Mutations in an antibody Fv against a SWIB domain-containing protein from Rhodosorus marinus

The binder, an antibody Fv, covers a surface of the Rhodosorus marinus SWIB domain-containing protein made of helices and an adjoining loop. The helices offer a mix of nonpolar and polar side chains, while the loop presents basic residues and exposed backbone. All structures and binding outcomes described here are computed, and none has been measured.

Target sequence: MNSVLSKVSRVASPAYSGHVRNLARGADKSGSAFYKTYELKPEMASFLGQSSMTSQAALKALYDYINANGLRSGKTITCDSKLKAISGKTEMTPPDVMKMMWQNLVR

Starting design: VH: DVQLQESGPGLVKPSQSLSLTCSVTGYSITSKYDWNWIRQFPGNKLEWMGYISNKGKTDYNPSLKNRVSITRDTSKNQFFLKLNSVTAEDTARYYCTRSGFFIDYWGQGTLVTVSA VL: DIVMTQSQKFMSTSVGDRVSITCKASQNIFILVAWYQQKPGQSPKLLIYSASLRHTGVPDRFTGSGSGTDFTLTINNMKSEDLADYFCQQSYDNLSTFGAGTKLELK

Predicted starting complex, target first:
């Protein structure tokens, strides 16, 4: 198990306290908006060990965790107890991991 | 370092079966990754043919229907491609690859020509 | 099947140029795209995964961007060793598919 994650200490912008979703990811041609820092919801923050991350860093940390713990075979991810607690699923696909990441950002 | 090497006949007659071997060094095929066959046609088009996972589960490109099978020998750290009922349209360079979420290692590829 | 379209088959370029190669997916695949480089006589090799993450050992002059359906591989300060075919690949679906490739050529 890889217990060490990349530590990026960033204060998330308080642009919204309301839970308004923003789907502007498709407009990022250079990667700059993809590097926007988000606060993580409490359960994901506890899981990843950080209170805020870029969405790219969060996705990478999830993929690294899945690979390090041998949870993927083909396109099927078999959730361990930690991932099940966050995703609510016993199995995920790569789109499910992406969806879980987006659902756990404060946007 | 992880290395993959394809081997097998370079010439196969139409209607026969194509059989290739991928020999893997530096990593166990039973560990954490999937083991794929991918072919590249004249004109550079790439086609994923299928994989055998670290757990021995297989999945195949539906366009190859029941012509393709992928097997392995874990004691030799090898996996195999069999493609039945070949035609000239199966002439291609065949690669074995390793993938997690994306393909991170490719073999050198082996040219297979289907000709009478 | 998810169709990956690289609209330019050939691109003429010069050493030192900034080159952008595009890839369009037939449906939303989020950021689940990879880019591969294939030099003449060689097998493909991974450059970029998850739309914008560089694989180990890839020079930082290679950058990836995009999400949804539109993706771009950019080579800054083009070098002669970058003359190759470039392929995009989606890994959203279990049936993995590739673009037809873009060949970079010297002017």
């Amino acid at each position: 198990m890889n217990s060490v994650l990349s530590k990026v200490s960033r204060v998330a912008s308080p642009a919204y306290s309301g839970h308004v979703r923003n789907l502007a990811r498709g407009a990022d041609k250079s990667g700059s908006a993809f590097y926007k820092t988000y606060e993580l919801k409490p359960e994901m923050a506890s899981f990843l060990g950080q209170s805020s991350m870029t969405s790219q860093a969060a996705l990478k940390a999830l993929y690294d965790y899945i690979n390090a713990n041998g949870l993927r075979s083909g396109k099927t991810i078999t959730c361990d107890s930690k991932l099940k607690a966050i995703s609510g699923k016993t199995e995920m696909t790569p789109p499910d991991v992406m969806k879980m990441m987006w659902q756990n950002l404060v946007r | 370092d992880v290395q993959l090497q394809e081997s097998g006949p370079g010439l196969v007659k139409p209607s026969q079966s194509l059989s290739l071997t991928c020999s893997v060094t530096g990593y166990s095929i039973t560990s954490k990754y999937d083991w794929n066959w991918i072919r590249q046609f004249p004109g550079n088009k790439l086609e994923w043919m299928g994989y055998i996972s670290n757990k021995g589960k297989t999945d195949y490109n539906p366009s190859l229907k029941n012509r393709v099978s992928i097997t392995r020998d874990t004691s030799k750290n090898q996996f195999f491609l069999k493609l039945n009922s070949v035609t000239a349209e199966d002439t291609a360079r065949y690669y074995c690859t390793r993938s997690g979420f994306f393909i991170d290692y490719w073999g050198q590829g082996t040219l297979v020509t289907v000709s009478a | 099947d998810i169709v990956m379209t690289q609209s330019q088959k050939f691109m003429s370029t010069s050493v030192g140029d900034r080159v952008s190669i595009t890839c369009k997916a037939s449906q939303n695949i989020f950021i689940l795209v990879a880019w591969y480089q294939q030099k003449p006589g060689q097998s493909p090799k991974l450059l970029i995964y998850s739309a914008s993450l560089r694989h180990t050992g890839v020079p930082d002059r290679f950058t990836g961007s995009g999400s949804g359906t539109d993706f771009t591989l950019t080579i800054n300060n083009m070098k002669s060793e970058d003359l190759a075919d470039y392929f995009c690949q989606q890994s959203y679906d279990n049936l993995s598919t590739f673009g037809a490739g873009t060949k970079l050529e010297l002017k």

Binder residues are marked HC (heavy chain) or LC (light chain), and unmarked residues belong to the target. Numbering is sequential along each chain rather than following an antibody scheme. At the start, the heavy chain mainly meets the loop around Arg72, Ser73 and Gly74, and the light chain lies over helical residues including Gln56, Leu59, Pro95 and Met98. Each trial is built on and compared with the working design, the best one so far.

In the first trial, HC Asp34Glu produces weaker predicted binding. The aspartate, in CDR-H1, forms a salt bridge with Arg72 and a hydrogen bond to the Gly74 backbone. Glutamate keeps the charge, yet the variant has no reliable bound arrangement. Its extra methylene may carry the carboxylate past the point where it can serve both partners. Aspartate stays.

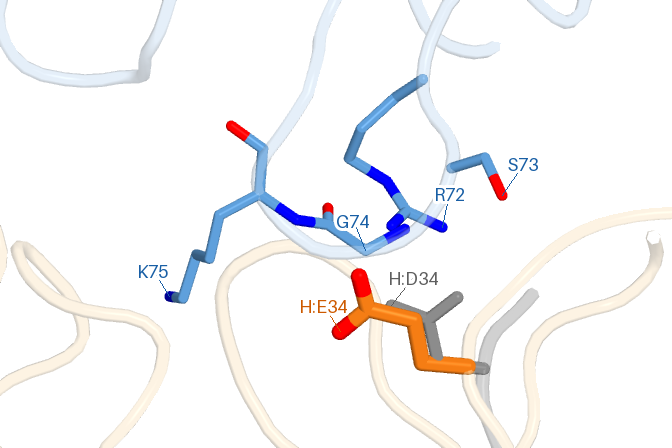
HC Asp34Glu near Arg72, Ser73, Gly74 and Lys75, with the old side chain gray, the new one orange and target residues blue. Dashes in these pictures mark polar contacts in a single prediction; the description keeps to bonds found in a majority of the models.

The expected effect of LC Phe30Glu is that binding gets neither stronger nor weaker. This CDR-L1 position rests against Met98 with either side chain, although the binder shifts. The aromatic ring therefore seems dispensable, perhaps because the methylenes of glutamate supply enough contact. The working design keeps phenylalanine.

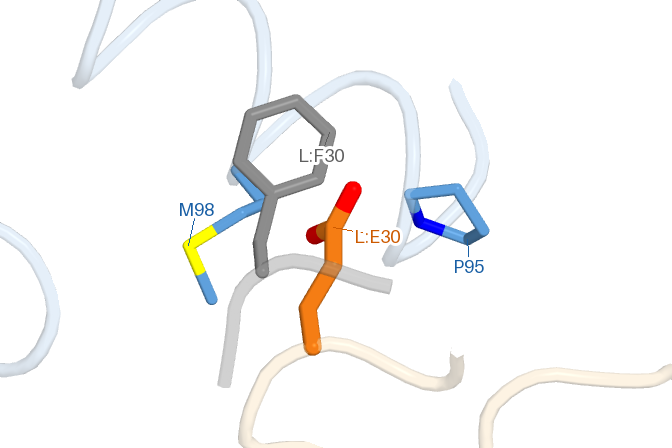
LC Phe30Glu beside Pro95 and Met98.

HC Lys32Gly/Gly100Ala is predicted to bind far more loosely than the working design. HC Lys32, in CDR-H1, hydrogen-bonds to the Ala68 backbone and, through its own backbone, to Arg72, which HC Gly100 in CDR-H3 only grazes. The variant cannot be placed with confidence. Added flexibility in one loop or crowding in the other could be responsible, but the effects cannot be separated. Both mutations are dropped.

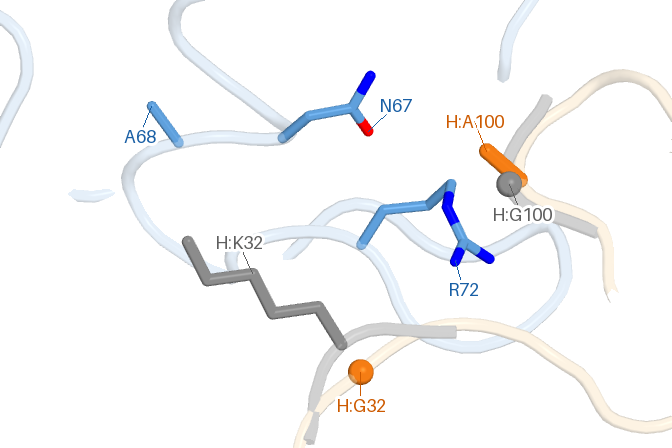
HC Lys32Gly/Gly100Ala near Asn67, Ala68 and Arg72.

LC Asn94Asp, compared with the working design, gives tighter modelled binding. The asparagine in CDR-L3 lies against Lys75, whereas the aspartate hardly reaches it. The binder shifts: HC Tyr51 gains a hydrogen bond to the Lys75 backbone, LC Phe30 reaches Lys99, and LC Leu32 leaves Pro94. The benefit may come from this repositioning or from a negative charge near the basic loop. The mutation is carried forward.

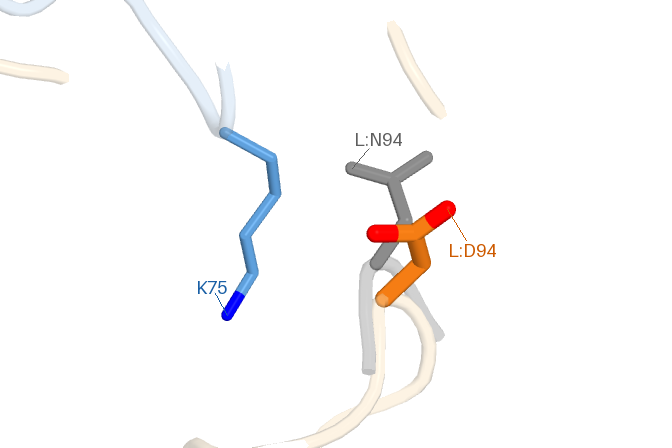
LC Asn94Asp beside Lys75.

For LC Ile31Met, the computed effect on binding is favorable. In CDR-L1, isoleucine contacts Phe34 and Leu59, while methionine contacts Leu59 and Met98. An unbranched, flexible side chain plausibly fits this nonpolar helical surface better than one that branches near the backbone. Methionine joins the working design.

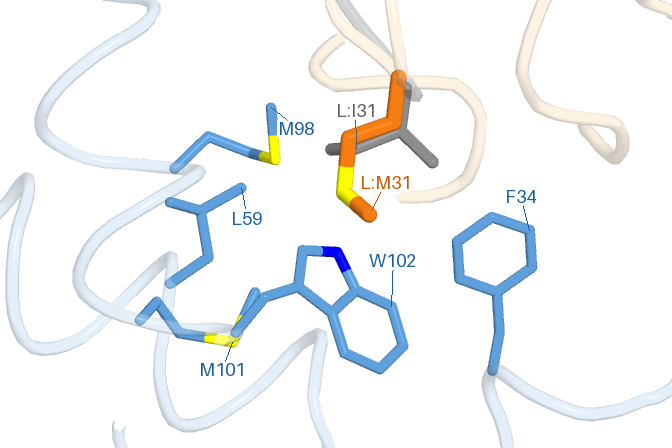
LC Ile31Met among Phe34, Leu59, Met98, Met101 and Trp102.

What HC Lys32Asn produces is much weaker predicted binding. The lysine now hydrogen-bonds to the backbones of Asn67 and Ala68, lies against Gly70 and holds Arg72 through its main chain. Asparagine retains only the bond to Asn67. The binder moves, and HC Asn54 and HC Lys55 lose Ser73, suggesting that the disturbance spreads along the target loop. Lysine is retained.

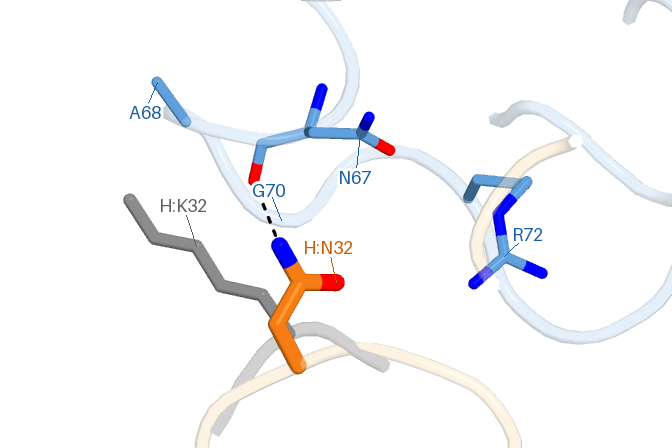
HC Lys32Asn near Asn67, Ala68, Gly70 and Arg72.

The expected effect of HC Phe101Tyr is that binding gets far weaker. This CDR-H3 ring nestles among Tyr63, Ile66, Asn67, Arg72, Ile77 and Pro94. With tyrosine, no dependable complex emerges. Since the only addition is a hydroxyl, the largely nonpolar pocket probably lacks either room or a hydrogen-bonding partner for it. Phenylalanine stays.

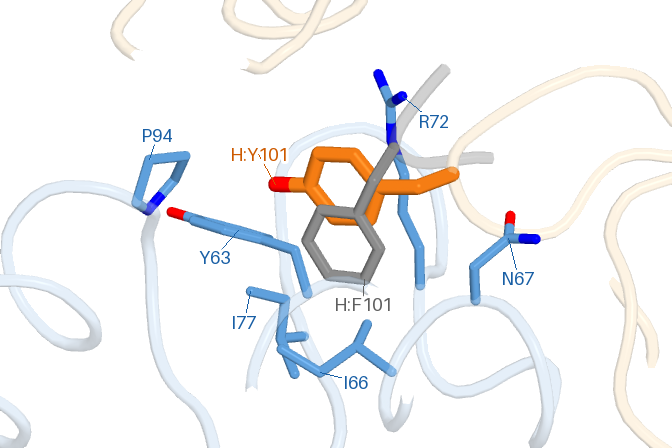
HC Phe101Tyr among Tyr63, Ile66, Asn67, Arg72, Ile77 and Pro94.

LC Phe30Leu/Leu53Ile is predicted to bind far more tightly than the working design. LC Leu30 keeps the phenylalanine's contacts with Met98 and Lys99 and adds Pro95. In CDR-L2, LC Ile53 stays on Gln56 but trades Lys60 for Leu59. LC Leu32 also gains Met98 and LC Ser52 hydrogen-bonds to Gln56, while some heavy-chain contacts lapse, including that of HC Phe101 with Asn67. A closer nonpolar fit on the helices is a reasonable explanation, though neither mutation can be credited alone. Both are carried forward.

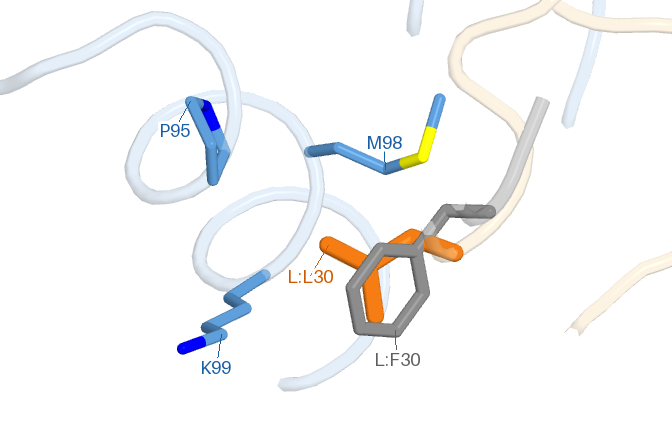
LC Phe30Leu beside Pro95, Met98 and Lys99.

LC Met31Ile, compared with the working design, gives much looser modelled binding. The methionine by now lies against Met98 and Trp102, and restoring isoleucine leaves the binder without a convincing placement. This agrees with the earlier comparison at this position and suggests that reach and flexibility matter as well as nonpolar character. Methionine remains.

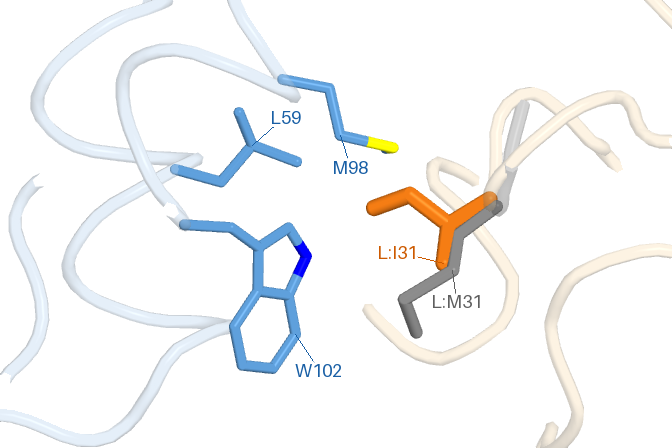
LC Met31Ile near Leu59, Met98 and Trp102.

For LC Ser50Tyr, the computed effect on binding is strongly unfavorable. The serine in CDR-L2 hydrogen-bonds to Tyr63. Tyrosine replaces that bond with packing against Leu59, Tyr63 and Met98, and the binder shifts. Despite some new contacts elsewhere, HC Phe101 loses Ile66, and the bonds from HC Ser53 to Ser73 and LC Ser52 to Gln56 disappear. The ring appears too bulky here and is not adopted.

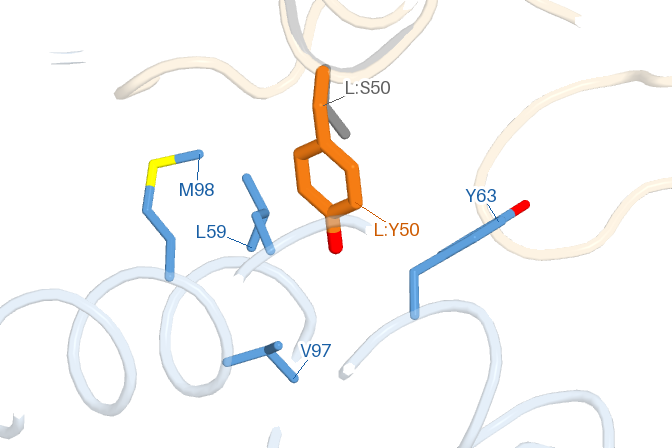
LC Ser50Tyr among Leu59, Tyr63, Val97 and Met98.

What HC Ser53His produces is much weaker predicted binding. The serine in CDR-H2 hydrogen-bonds to Ser73, whereas histidine leans on Ser73 and bonds to the Arg72 backbone. HC Asn54 and HC Lys55 lose Ser73, and HC Lys32 loses its backbone bond to Arg72. The larger side chain seems to gain its own bond at its neighbours' expense. Serine stays.

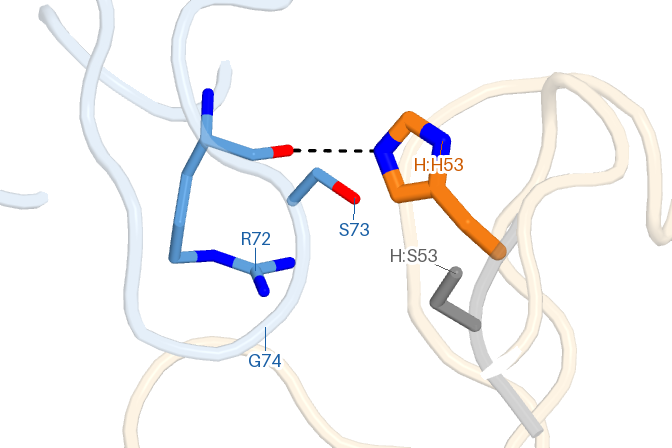
HC Ser53His beside Arg72, Ser73 and Gly74.

The expected effect of HC Lys32Ser is that binding stays about the same. Serine bonds to the Asn67 backbone in place of the lysine's links to Ala68 and Arg72, and HC Asn54 loses Ser73. This resembles the asparagine variant, but here HC Gly100 picks up a backbone bond to Arg72, HC Tyr33 contacts Asn67, and HC Ser53 settles against Ser73. These gains may offset the losses. The working design keeps lysine.

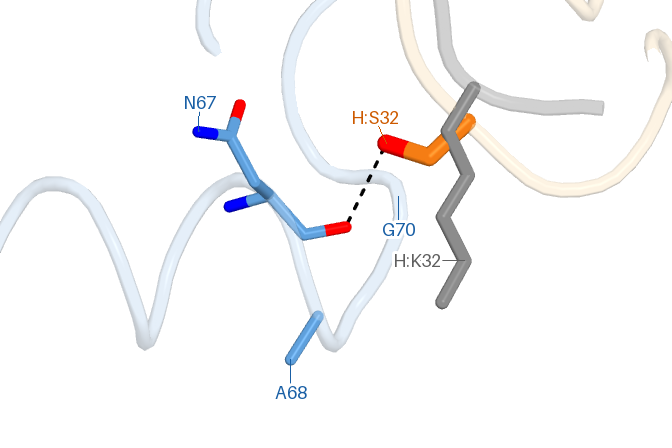
HC Lys32Ser near Asn67, Ala68 and Gly70.

LC Ser50Leu is predicted to bind more loosely than the working design. Leucine rests against Leu59 and Tyr63 but cannot make the serine's hydrogen bond, and LC Ile53 loses Leu59. With both leucine and tyrosine, added packing apparently fails to make up for a small side chain bonded to Tyr63. Serine is retained.

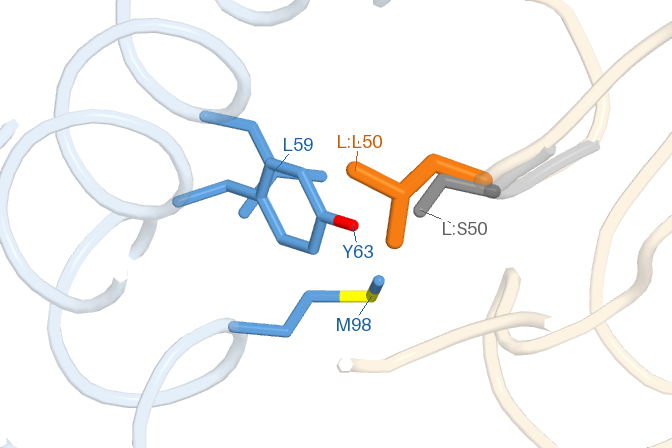
LC Ser50Leu near Leu59, Tyr63 and Met98.

HC Lys55Gln/LC Met31Thr, compared with the working design, gives far looser modelled binding. In CDR-H2, glutamine preserves the lysine's contact with Ser73 and adds a hydrogen bond to it. Threonine keeps the methionine's contact with Met98 but falls short of Trp102. Given the isoleucine results, the short, branched threonine is the likelier cause, though neither mutation is tested alone. Both are discarded.

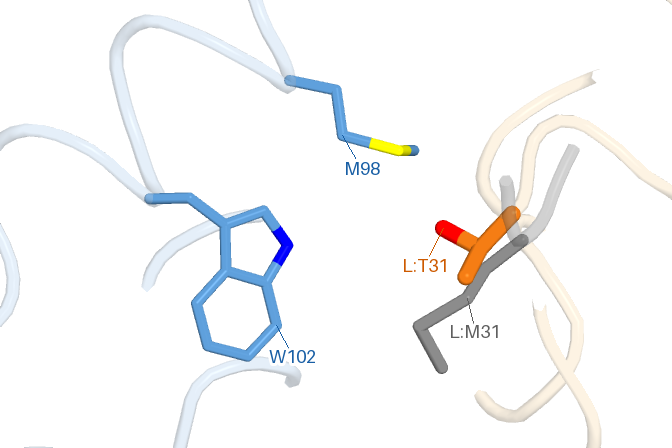
LC Met31Thr beside Met98 and Trp102.

For HC Lys32Arg, the computed effect on binding is roughly neutral. Arginine preserves the lysine's bonds to Ala68 and Arg72, adds one to the Asn67 backbone, and lies against Asn67 and Gly70. HC Tyr33 also bonds to Asn67. The contacts do not explain why this richer network brings no advantage. Lysine stays.

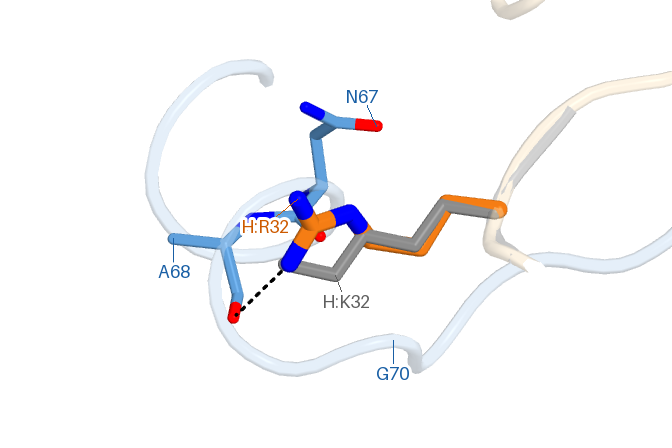
HC Lys32Arg near Asn67, Ala68 and Gly70.

What LC Tyr92Ile produces is much weaker predicted binding. Both side chains contact Pro95 from CDR-L3. Although LC Asp94 gains a bond to the Lys75 backbone, HC Ser53, HC Asn54 and HC Lys55 all lose Ser73. A flat aromatic ring suits proline and may help orient the whole Fv, but the local contact alone does not account for the loss. Tyrosine is kept.

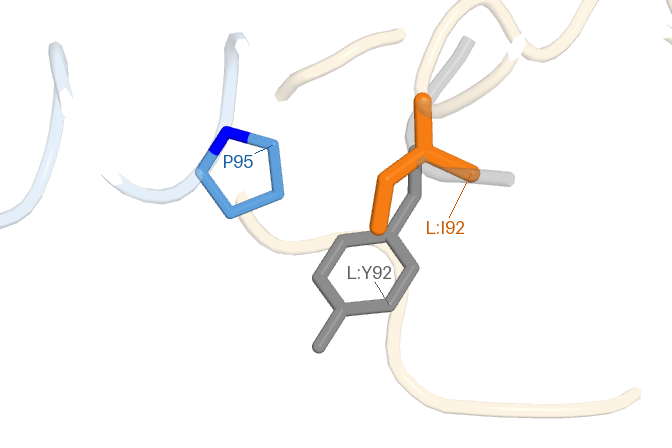
LC Tyr92Ile beside Pro95.

The expected effect of LC Ser52Pro is that binding gets weaker. The serine in CDR-L2 hydrogen-bonds to Gln56, while proline has no donor and only brushes that residue. New contacts from LC Ser50 to Tyr63 and LC Ile53 to Lys60 do not appear to compensate. Serine remains.

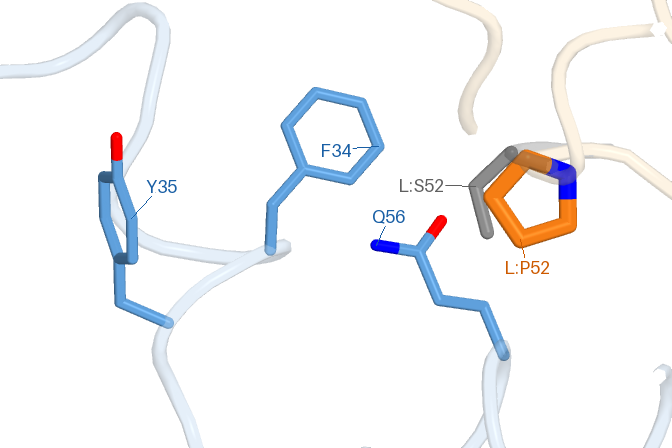
LC Ser52Pro near Phe34, Tyr35 and Gln56.

HC Tyr51Asn is predicted to bind far more loosely than the working design. The CDR-H2 tyrosine lies over Gly74, where the absence of a side chain lets a ring approach the backbone. Asparagine makes no lasting contact with the target, the binder shifts, and LC Met31 loses Trp102. The ring probably helps seat the binder, and it stays.

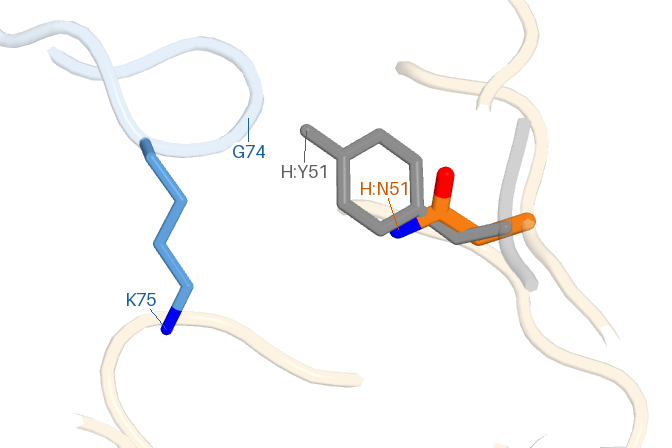
HC Tyr51Asn beside Gly74 and Lys75.

The best design overall is the one reached in the eighth trial, carrying LC Phe30Leu/Ile31Met/Leu53Ile/Asn94Asp with the heavy chain unchanged. It is predicted to bind far better than the starting design, and its interface is modelled with confidence.

Final design: VH: DVQLQESGPGLVKPSQSLSLTCSVTGYSITSKYDWNWIRQFPGNKLEWMGYISNKGKTDYNPSLKNRVSITRDTSKNQFFLKLNSVTAEDTARYYCTRSGFFIDYWGQGTLVTVSA VL: DIVMTQSQKFMSTSVGDRVSITCKASQNILMLVAWYQQKPGQSPKLLIYSASIRHTGVPDRFTGSGSGTDFTLTINNMKSEDLADYFCQQSYDDLSTFGAGTKLELK

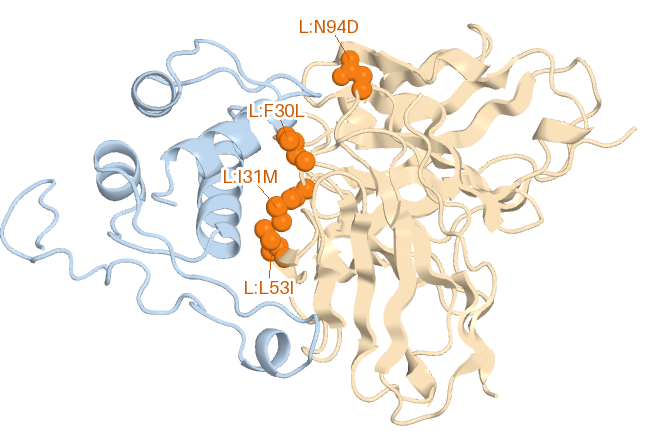
The final complex, with the target pale blue, the binder pale orange and side chains that differ from the start as orange spheres.

The predictions favor a binder that joins a precise polar fit on the target loop to nonpolar packing on the helices. On the loop, they favor HC Asp34 for Arg72 and Gly74, a ring at HC Tyr51 over Gly74, and small HC Ser53 alongside HC Asn54 and HC Lys55 at Ser73. Near Lys75, acidic LC Asp94 is preferred to asparagine. HC position 32 accepts lysine, arginine or serine, but fares poorly with asparagine. Between loop and helices, HC Phe101 fills a pocket that favors a ring without a hydroxyl.

On the helices, the predictions favor flexible LC Met31 against Met98 and Trp102, aromatic LC Tyr92 on Pro95, and the aliphatic pair LC Leu30 and LC Ile53. Small hydrogen-bonding serines suit LC positions 50 and 52, facing Tyr63 and Gln56. The predictions disfavor lengthening the acid at HC position 34, adding bulk at HC position 53 or LC position 50, placing a short branched residue at LC position 31 or proline at LC position 52, and removing the rings that cover Gly74 and Pro95.